The starting design is a nanobody that lays its CDR1 and CDR3 loops against a β-strand of its target, a VapC family toxin from a type II toxin-antitoxin system of Glycomyces.

Target: MIFYMDSCALIKLIKSESESAALRAWMKGLGAEDAMATSELTELELTRTLTRHGYSAEEASERVNSTLDLLGVVEYTRVVLRTAISYRIQRLGTLDSIHLATAELFRFQLGAFVTYDKELTAAAEHQGLQVIAPGAA

Starting nanobody: QVQLVESGGGLVQAGGSLRLSCAASGSMFSIREMGWYRQAPGKQRELVAAIRRSGKTDYADSVKGRFTISRDNAKNTVYLQMNSLKPGDTAVYYCNLEIRGLWGIEDYWGQGTQVTVSS

The predicted pose of the binder on its target:
Amino acid sequence: MIFYMDSCALIKLIKSESESAALRAWMKGLGAEDAMATSELTELELTRTLTRHGYSAEEASERVNSTLDLLGVVEYTRVVLRTAISYRIQRLGTLDSIHLATAELFRFQLGAFVTYDKELTAAAEHQGLQVIAPGAA
Amino acid sequence: QVQLVESGGGLVQAGGSLRLSCAASGSMFSIREMGWYRQAPGKQRELVAAIRRSGKTDYADSVKGRFTISRDNAKNTVYLQMNSLKPGDTAVYYCNLEIRGLWGIEDYWGQGTQVTVSS
Repeated sequence: MIFYMDSCALIKLIKSESESAALRAWMKGLGAEDAMATSELTELELTRTLTRHGYSAEEASERVNSTLDLLGVVEYTRVVLRTAISYRIQRLGTLDSIHLATAELFRFQLGAFVTYDKELTAAAEHQGLQVIAPGAA
Repeated sequence: QVQLVESGGGLVQAGGSLRLSCAASGSMFSIREMGWYRQAPGKQRELVAAIRRSGKTDYADSVKGRFTISRDNAKNTVYLQMNSLKPGDTAVYYCNLEIRGLWGIEDYWGQGTQVTVSS
């Protein structure tokens, strides 16, 4: 199965948050035929987040690259752009629409969309995707 | 599905110049790093130059100041400008891509192009 990880999930692997231990445990439970994927725009989001938290350029780059080495990083393409444009969901932000559109590339092999964002959860479920948030109440 | 198209090799006199290019297509995943390796007969394959998506470069000591690697991210193409060529630069030059795929970082290799530097 393929599991799509958004930026709010992946930041928990860099910054310790309440759900981080549960997320890491969930990841260790994945089998050899399971894989994780994210958008190349996640690199931007993680880098901006670490920059805002005072990481140097070198520290941010190291942590982001180490995290992204764990999973498939899908190129932002015109197919993804057109899918993101097609959404009629009023409470779906621009970057979240790109995450959702990127995950839809794997729809038929997708085990879950992994996010902790409530609005993105609702949008993914509206599209018929399973959503999980390891460690969330 | 990843395809690599290499060009630019050939025969050149010592002191001359060549420009290698390698165009990548068919990957749905981000190309982490692009580069050139070379292998002379009876020797191990060695790194010549590499360039990350950010533009950060790494060069073998033997080519610093003579070779320049560059990358066009819009075309997924890597170039190697080789100046002041020496007979010791004679080798098969291989394009290499590192891609963050579903099961980790994967290496893709071109078929190789011969560079021959005559004295």

Residues are numbered sequentially along each chain, without an antibody scheme. The binder's Met28 forms a backbone hydrogen bond with target Glu75, while its Ser30 and Arg100 pair likewise with target Val73. Binder Arg32 and Arg100 form salt bridges with Asp69 on a neighbouring target helix. All structures and outcomes described here are computational predictions, not measurements. Each candidate is compared with the best design so far, called the template.

The first candidate carries Gly101→Pro in CDR3, where glycine only grazes target Leu71 and Gly72. Against the template, it is predicted to bind far more weakly. No reliable pose emerges, perhaps because the loop needs a backbone shape that glycine allows and proline's ring forbids.

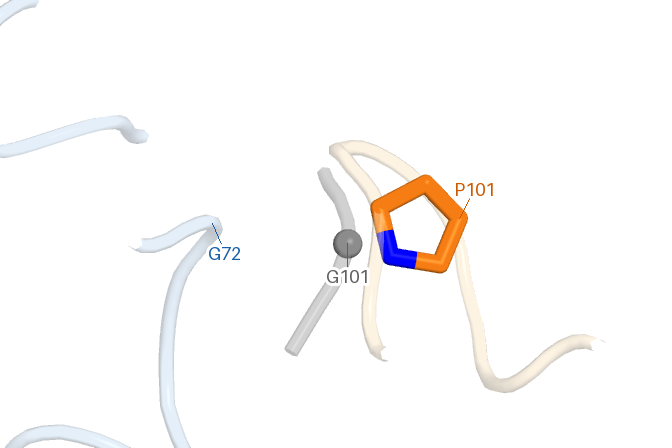
Gly101→Pro beside target Gly72, with the old side chain gray, the new one orange and target residues blue. Only one of the repeated predictions is pictured each time, with dashes for its possible hydrogen bonds; the description keeps to bonds found in a majority of the models.

Thr57→Ile changes a CDR2 residue with no lasting contact with the target. After this change, predicted affinity is higher, and the candidate becomes the template. Isoleucine makes no steady contact either, so the interface does not explain the gain.

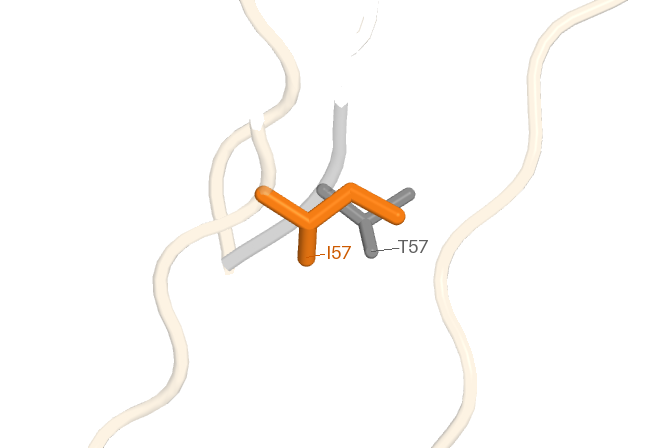
Thr57→Ile, with no target residue near enough to draw.

Phe29→Tyr and Arg100→Glu come together. In CDR1, Phe29 rests on target Gly72, Val74 and Phe106; in CDR3, Arg100 adds to its Asp69 salt bridge by hydrogen bonding to target Asn65 and lying against Leu68 and Val73. For this pair, modelled binding is far lower. The binder finds no convincing placement. Glutamate would plausibly repel Asp69, but this candidate cannot separate the two changes.

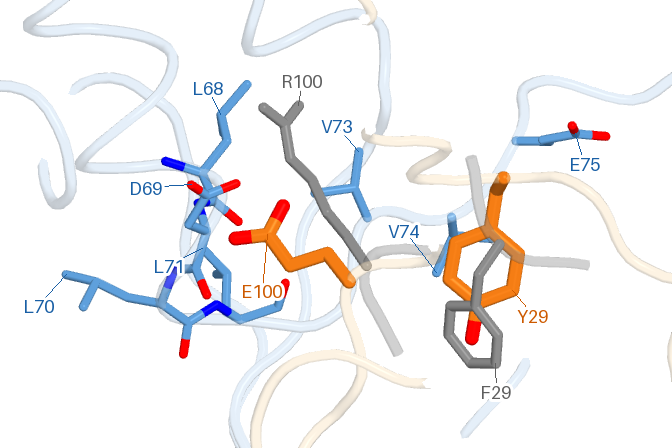
Arg100→Glu and Phe29→Tyr laid onto the template's pose, near target Leu68, Asp69, Val73 and Val74.

Ser30→Gly removes the side chain of a CDR1 residue that nestles against target Val73 and pairs with its backbone. The predicted outcome is a large loss of affinity. No dependable pose remains. Glycine can still form backbone hydrogen bonds, so the likelier causes are lost packing and a more flexible loop.

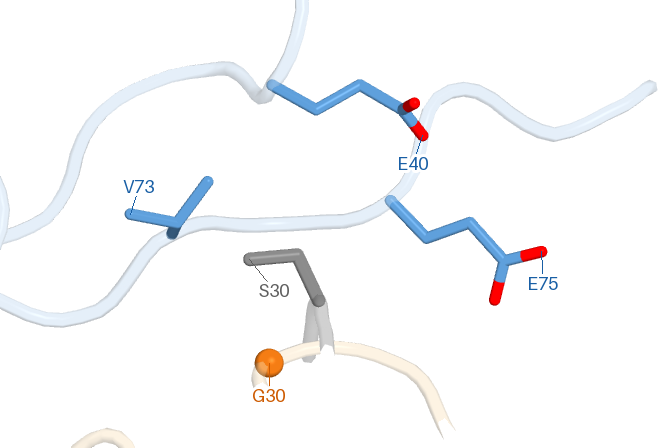
Ser30→Gly with target Glu40, Val73 and Glu75.

Arg100→Val shortens the residue that reaches target Asn65, Leu68, Asp69 and Val73. Computed binding worsens. The nanobody adopts a different pose, with valine against target Gly72. A short, neutral side chain cannot replace arginine's polar links to the helix, which probably help set the original orientation.

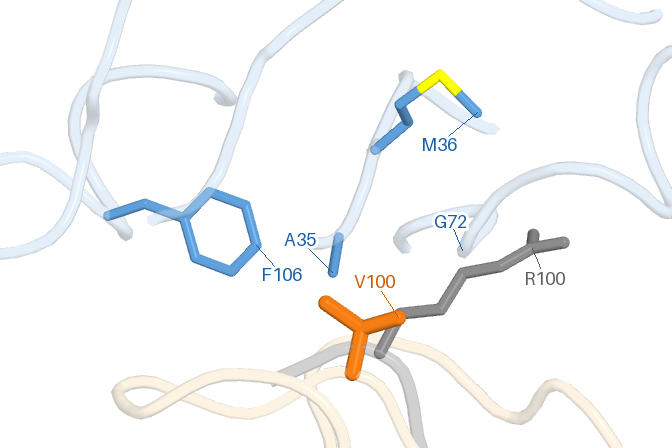
Arg100→Val with the old binder laid onto the new pose, near target Ala35, Met36, Gly72 and Phe106.

Ser30→Gly with Arg100→Pro alters both residues that pair with the backbone of target Val73. Relative to the template, this candidate is expected to bind much more weakly. Its position on the target is unresolved. Proline lacks both arginine's charge and a backbone NH, although Gly30 alone already suffices for a large loss.

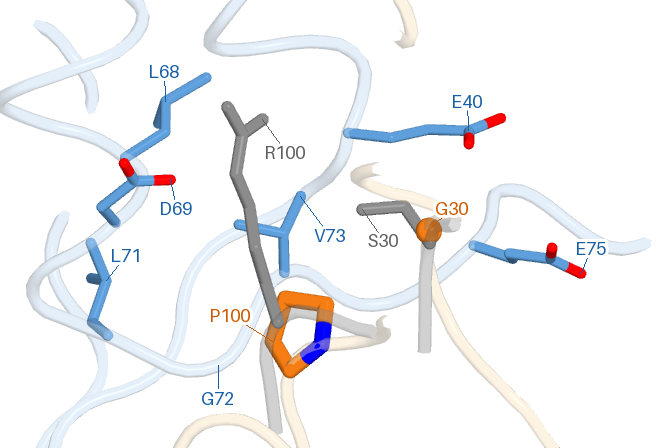
Arg100→Pro and Ser30→Gly laid onto the template's pose, near target Glu40, Asp69, Val73 and Glu75.

Gly101→Asn returns to the CDR3 glycine, which in the current template forms a backbone hydrogen bond with target Gly72. After the change, predicted affinity is far lower. Again no reliable pose appears. That residues as different as asparagine and proline fare alike suggests a need for glycine's small size or backbone freedom.

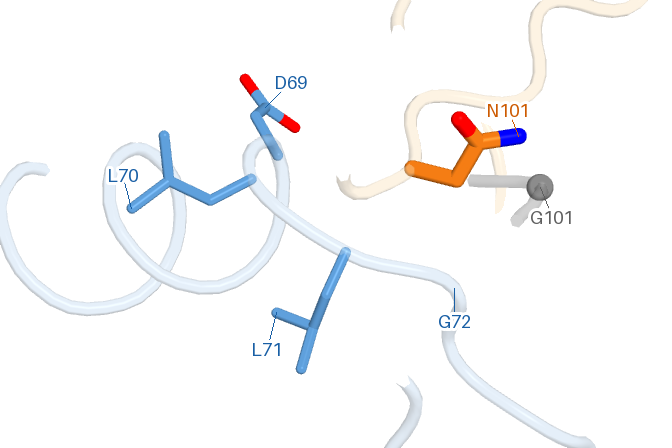
Gly101→Asn laid onto the template's pose, beside target Asp69, Leu70, Leu71 and Gly72.

Ser54→Gly trims a CDR2 residue that has no steady hold on the target. For this change, computed binding is much lower. The complex has no trustworthy arrangement, and no lost contact of the serine accounts for that.

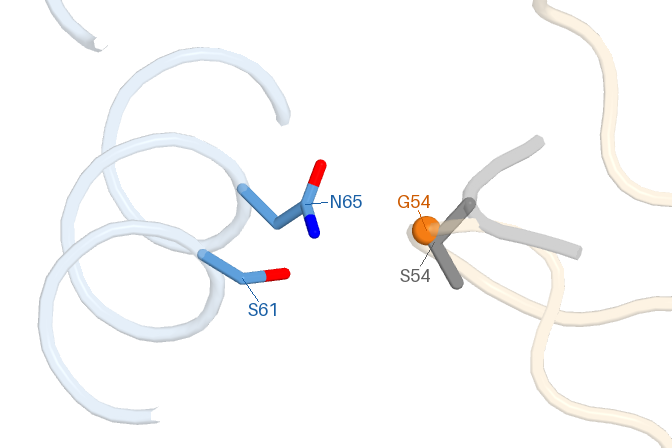
Ser54→Gly laid onto the template's pose, near target Ser61 and Asn65.

Ser27→His enlarges a CDR1 residue that just brushes target Glu75. The prediction is essentially no change in affinity, and the template keeps serine. Histidine hydrogen bonds to Glu75, and binder Phe29 gains contact with target Val73. A bond at the rim may do little more than replace one made with water.

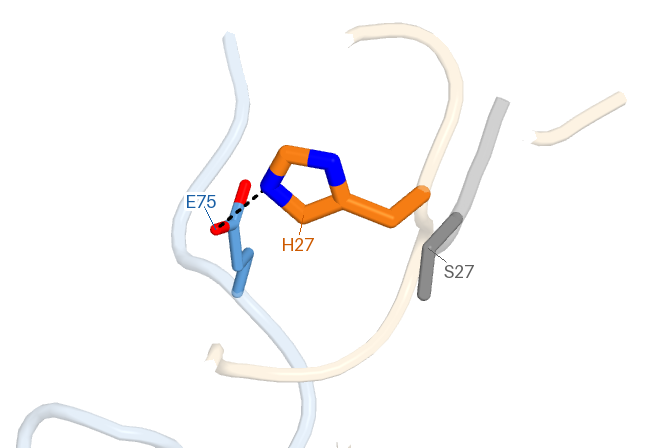
Ser27→His beside target Glu75.

Ser54→Thr adds a methyl group to the CDR2 serine that lacks a regular target partner. Modelled binding worsens sharply. As with glycine, no credible pose results. Since both a smaller and a larger residue lose, serine may support the loop's own shape, though the contacts cannot establish this.

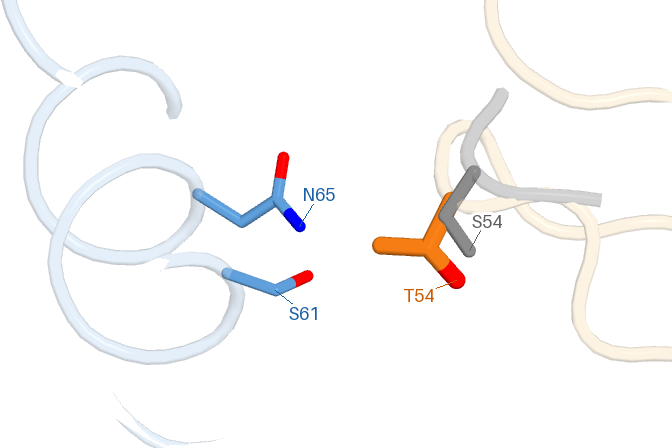
Ser54→Thr laid onto the template's pose, near target Ser61 and Asn65.

Ser30→Thr adds a methyl group to the CDR1 serine lying against target Val73. This candidate is predicted to bind more tightly than the template, and replaces it. Threonine keeps the backbone pairing, adds a hydrogen bond to the Val73 backbone, and extends its packing to target Glu40 and Glu75. Its branched side chain suits extended backbones and probably fills space while holding the hydroxyl toward the strand.

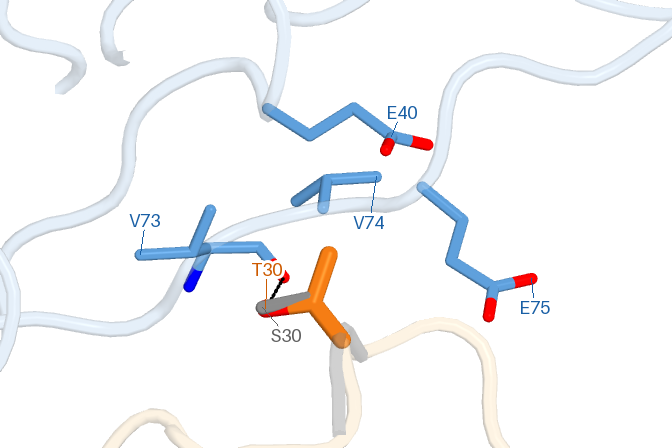
Ser30→Thr with target Glu40, Val73, Val74 and Glu75.

Arg100→Ile puts a hydrocarbon in place of the side chain that bonds to target Asn65 and Asp69. Afterwards, expected affinity is far lower. No pose can be assigned with confidence. Together with valine, this suggests that hydrophobic bulk cannot stand in for arginine's reach and charge.

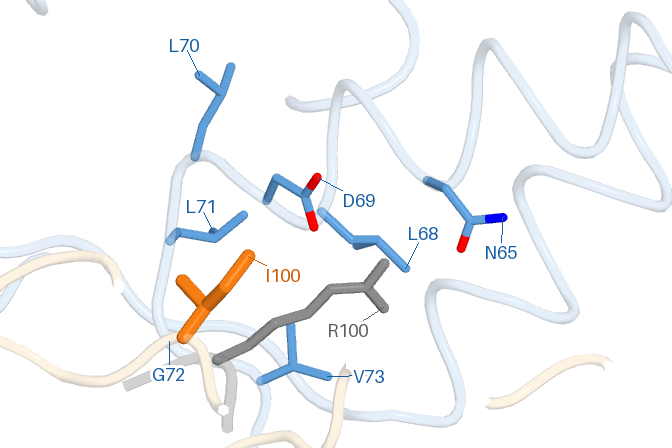
Arg100→Ile laid onto the template's pose, near target Asn65, Leu68, Asp69 and Val73.

Arg52→Lys and Trp103→Arg are made together. Arg52 in CDR2 has no persistent target contact, while Trp103 in CDR3 leans on target Glu33, Asp34 and Ala35. For this pair, predicted binding is higher, and both changes enter the template. Neither new residue touches the target steadily, so the tryptophan's packing appears dispensable. Added positive charge may suit the acidic surroundings, but neither change can be credited alone.

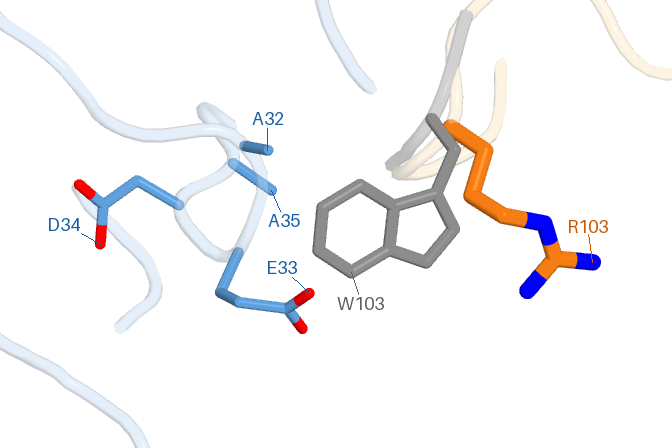
Trp103→Arg near target Ala32, Glu33, Asp34 and Ala35.

Thr30→Tyr places an aromatic ring where threonine meets target Glu40, Val73 and Glu75. The computed outcome is a large loss of affinity. Tyrosine retains backbone pairing and packing with Val73, but loses the extra hydrogen bond and both glutamate contacts. Binder Arg53 trades its salt bridge with target Glu43 for one with Glu75, and binder Arg32 no longer presses against Asp69. The ring seems too large to fit without disturbing its neighbours.

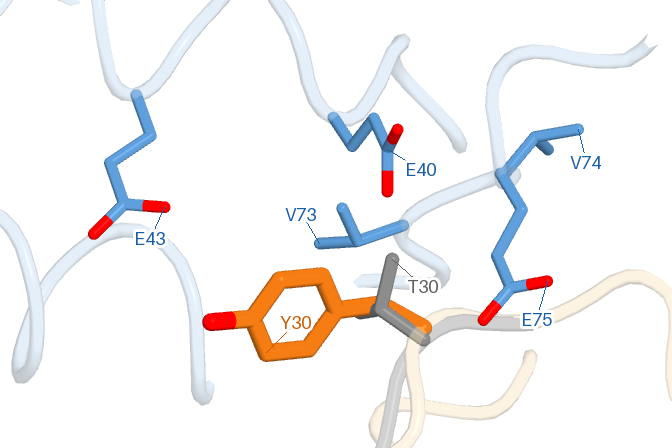
Thr30→Tyr among target Glu40, Glu43, Val73, Val74 and Glu75.

Met28→Tyr and Thr30→Ile both fall in CDR1, where methionine lies across target Val74, Leu105 and Phe106 and threonine bonds to Val73. Predicted binding worsens greatly. Both backbone pairings survive, but tyrosine loses methionine's hydrophobic contacts, and isoleucine packs like threonine without its extra hydrogen bond. Binder Arg32 also loses its packing against Asp69, and binder Arg53 its bridge to Glu43. Either change could be responsible; backbone pairing alone seems insufficient.

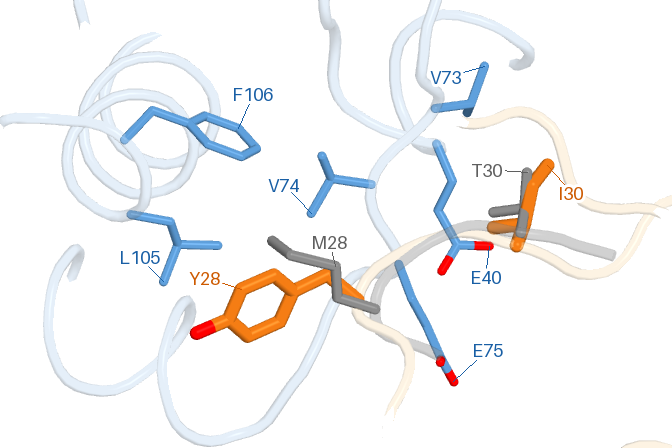
Thr30→Ile and Met28→Tyr with target Glu40, Val73, Val74, Glu75, Leu105 and Phe106.

Phe29→Tyr is combined with Leu102→Ile. The phenylalanine covers target Gly72, Val74 and Phe106, and the CDR3 leucine touches target Ala35. Compared with the template, the candidate is modelled to bind more weakly. Isoleucine adds contacts with target Ile2, Ala37 and Phe106, but tyrosine loses Phe106, and binder Met28 loses Leu105. The new packing may not repay the disturbance in CDR1, though the changes are not separated. Because Tyr29 permits a pose here, Glu100 looks the likelier cause of the earlier loss of one.

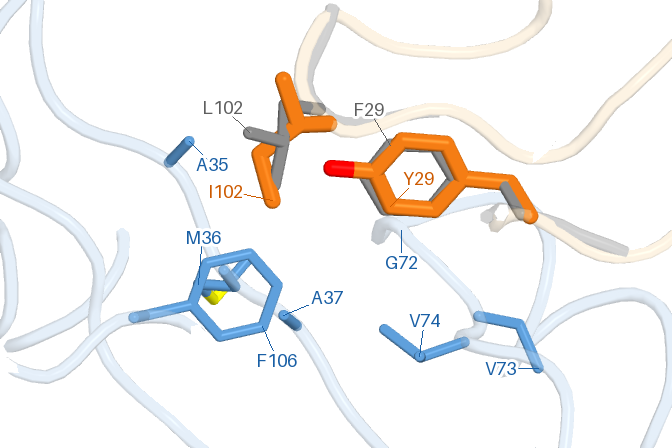
Leu102→Ile and Phe29→Tyr near target Ala35, Ala37, Gly72, Val74 and Phe106.

Phe29→Leu and Thr30→Val replace the ring on target Gly72, Val74 and Phe106 and the hydroxyl beside target Val73. After these changes, predicted affinity is much lower. Leucine keeps only Val74, which binder Met28 loses, although binder Leu102 gains Phe106. Valine preserves threonine's packing and backbone pairing but lacks its additional hydrogen bond. Reduced hydrophobic coverage and the missing hydroxyl may both contribute.

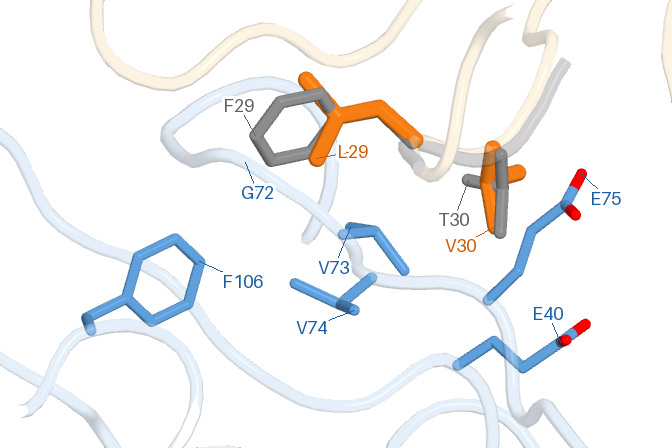
Thr30→Val and Phe29→Leu with target Glu40, Gly72, Val73, Val74, Glu75 and Phe106.

The best design overall carries Ser30→Thr, Arg52→Lys, Thr57→Ile and Trp103→Arg. It is predicted to bind far better than the starting nanobody, and its interface is modelled with confidence.

Final nanobody: QVQLVESGGGLVQAGGSLRLSCAASGSMFTIREMGWYRQAPGKQRELVAAIKRSGKIDYADSVKGRFTISRDNAKNTVYLQMNSLKPGDTAVYYCNLEIRGLRGIEDYWGQGTQVTVSS

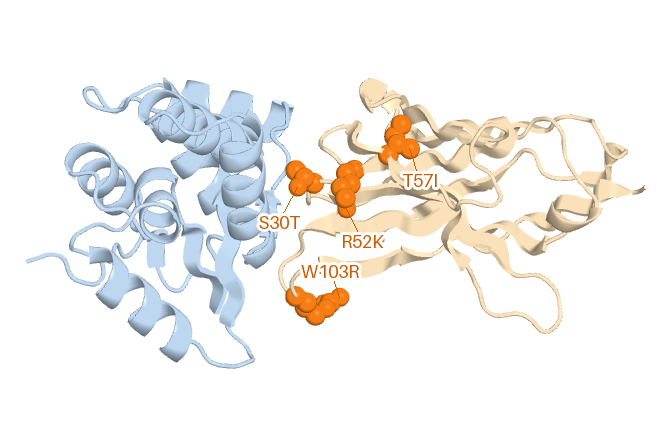
The whole final complex, with the target pale blue, the binder pale orange and side chains that differ from the start as orange spheres.

The predictions favor a binder that pairs its backbone with target Val73 and Glu75 through positions 28, 30 and 100, and supports that pairing with closely fitted side chains. Flexible Met28 and aromatic Phe29 cover the target's hydrophobic patch of Val74, Leu105 and Phe106, although their replacements appear only in paired changes. Position 30 does best with a small residue bearing a hydroxyl, threonine ahead of serine. Positive charge meets the target's acids: binder Arg100 and Arg32 engage Asp69, while Arg53 bridges Glu40 and Glu43. Binder Leu102 and Ile105 complete the packing against target Ala35 and Asp69.

The predictions also favor keeping the binder's Gly101 and Ser54, along with Ile57 and the Lys52 and Arg103 pair, for reasons that direct contacts largely leave open. They weigh against acidic or short hydrophobic residues at 100, glycine or a bulky ring at 30, and extra contacts gained at the expense of CDR1's fit on the hydrophobic patch.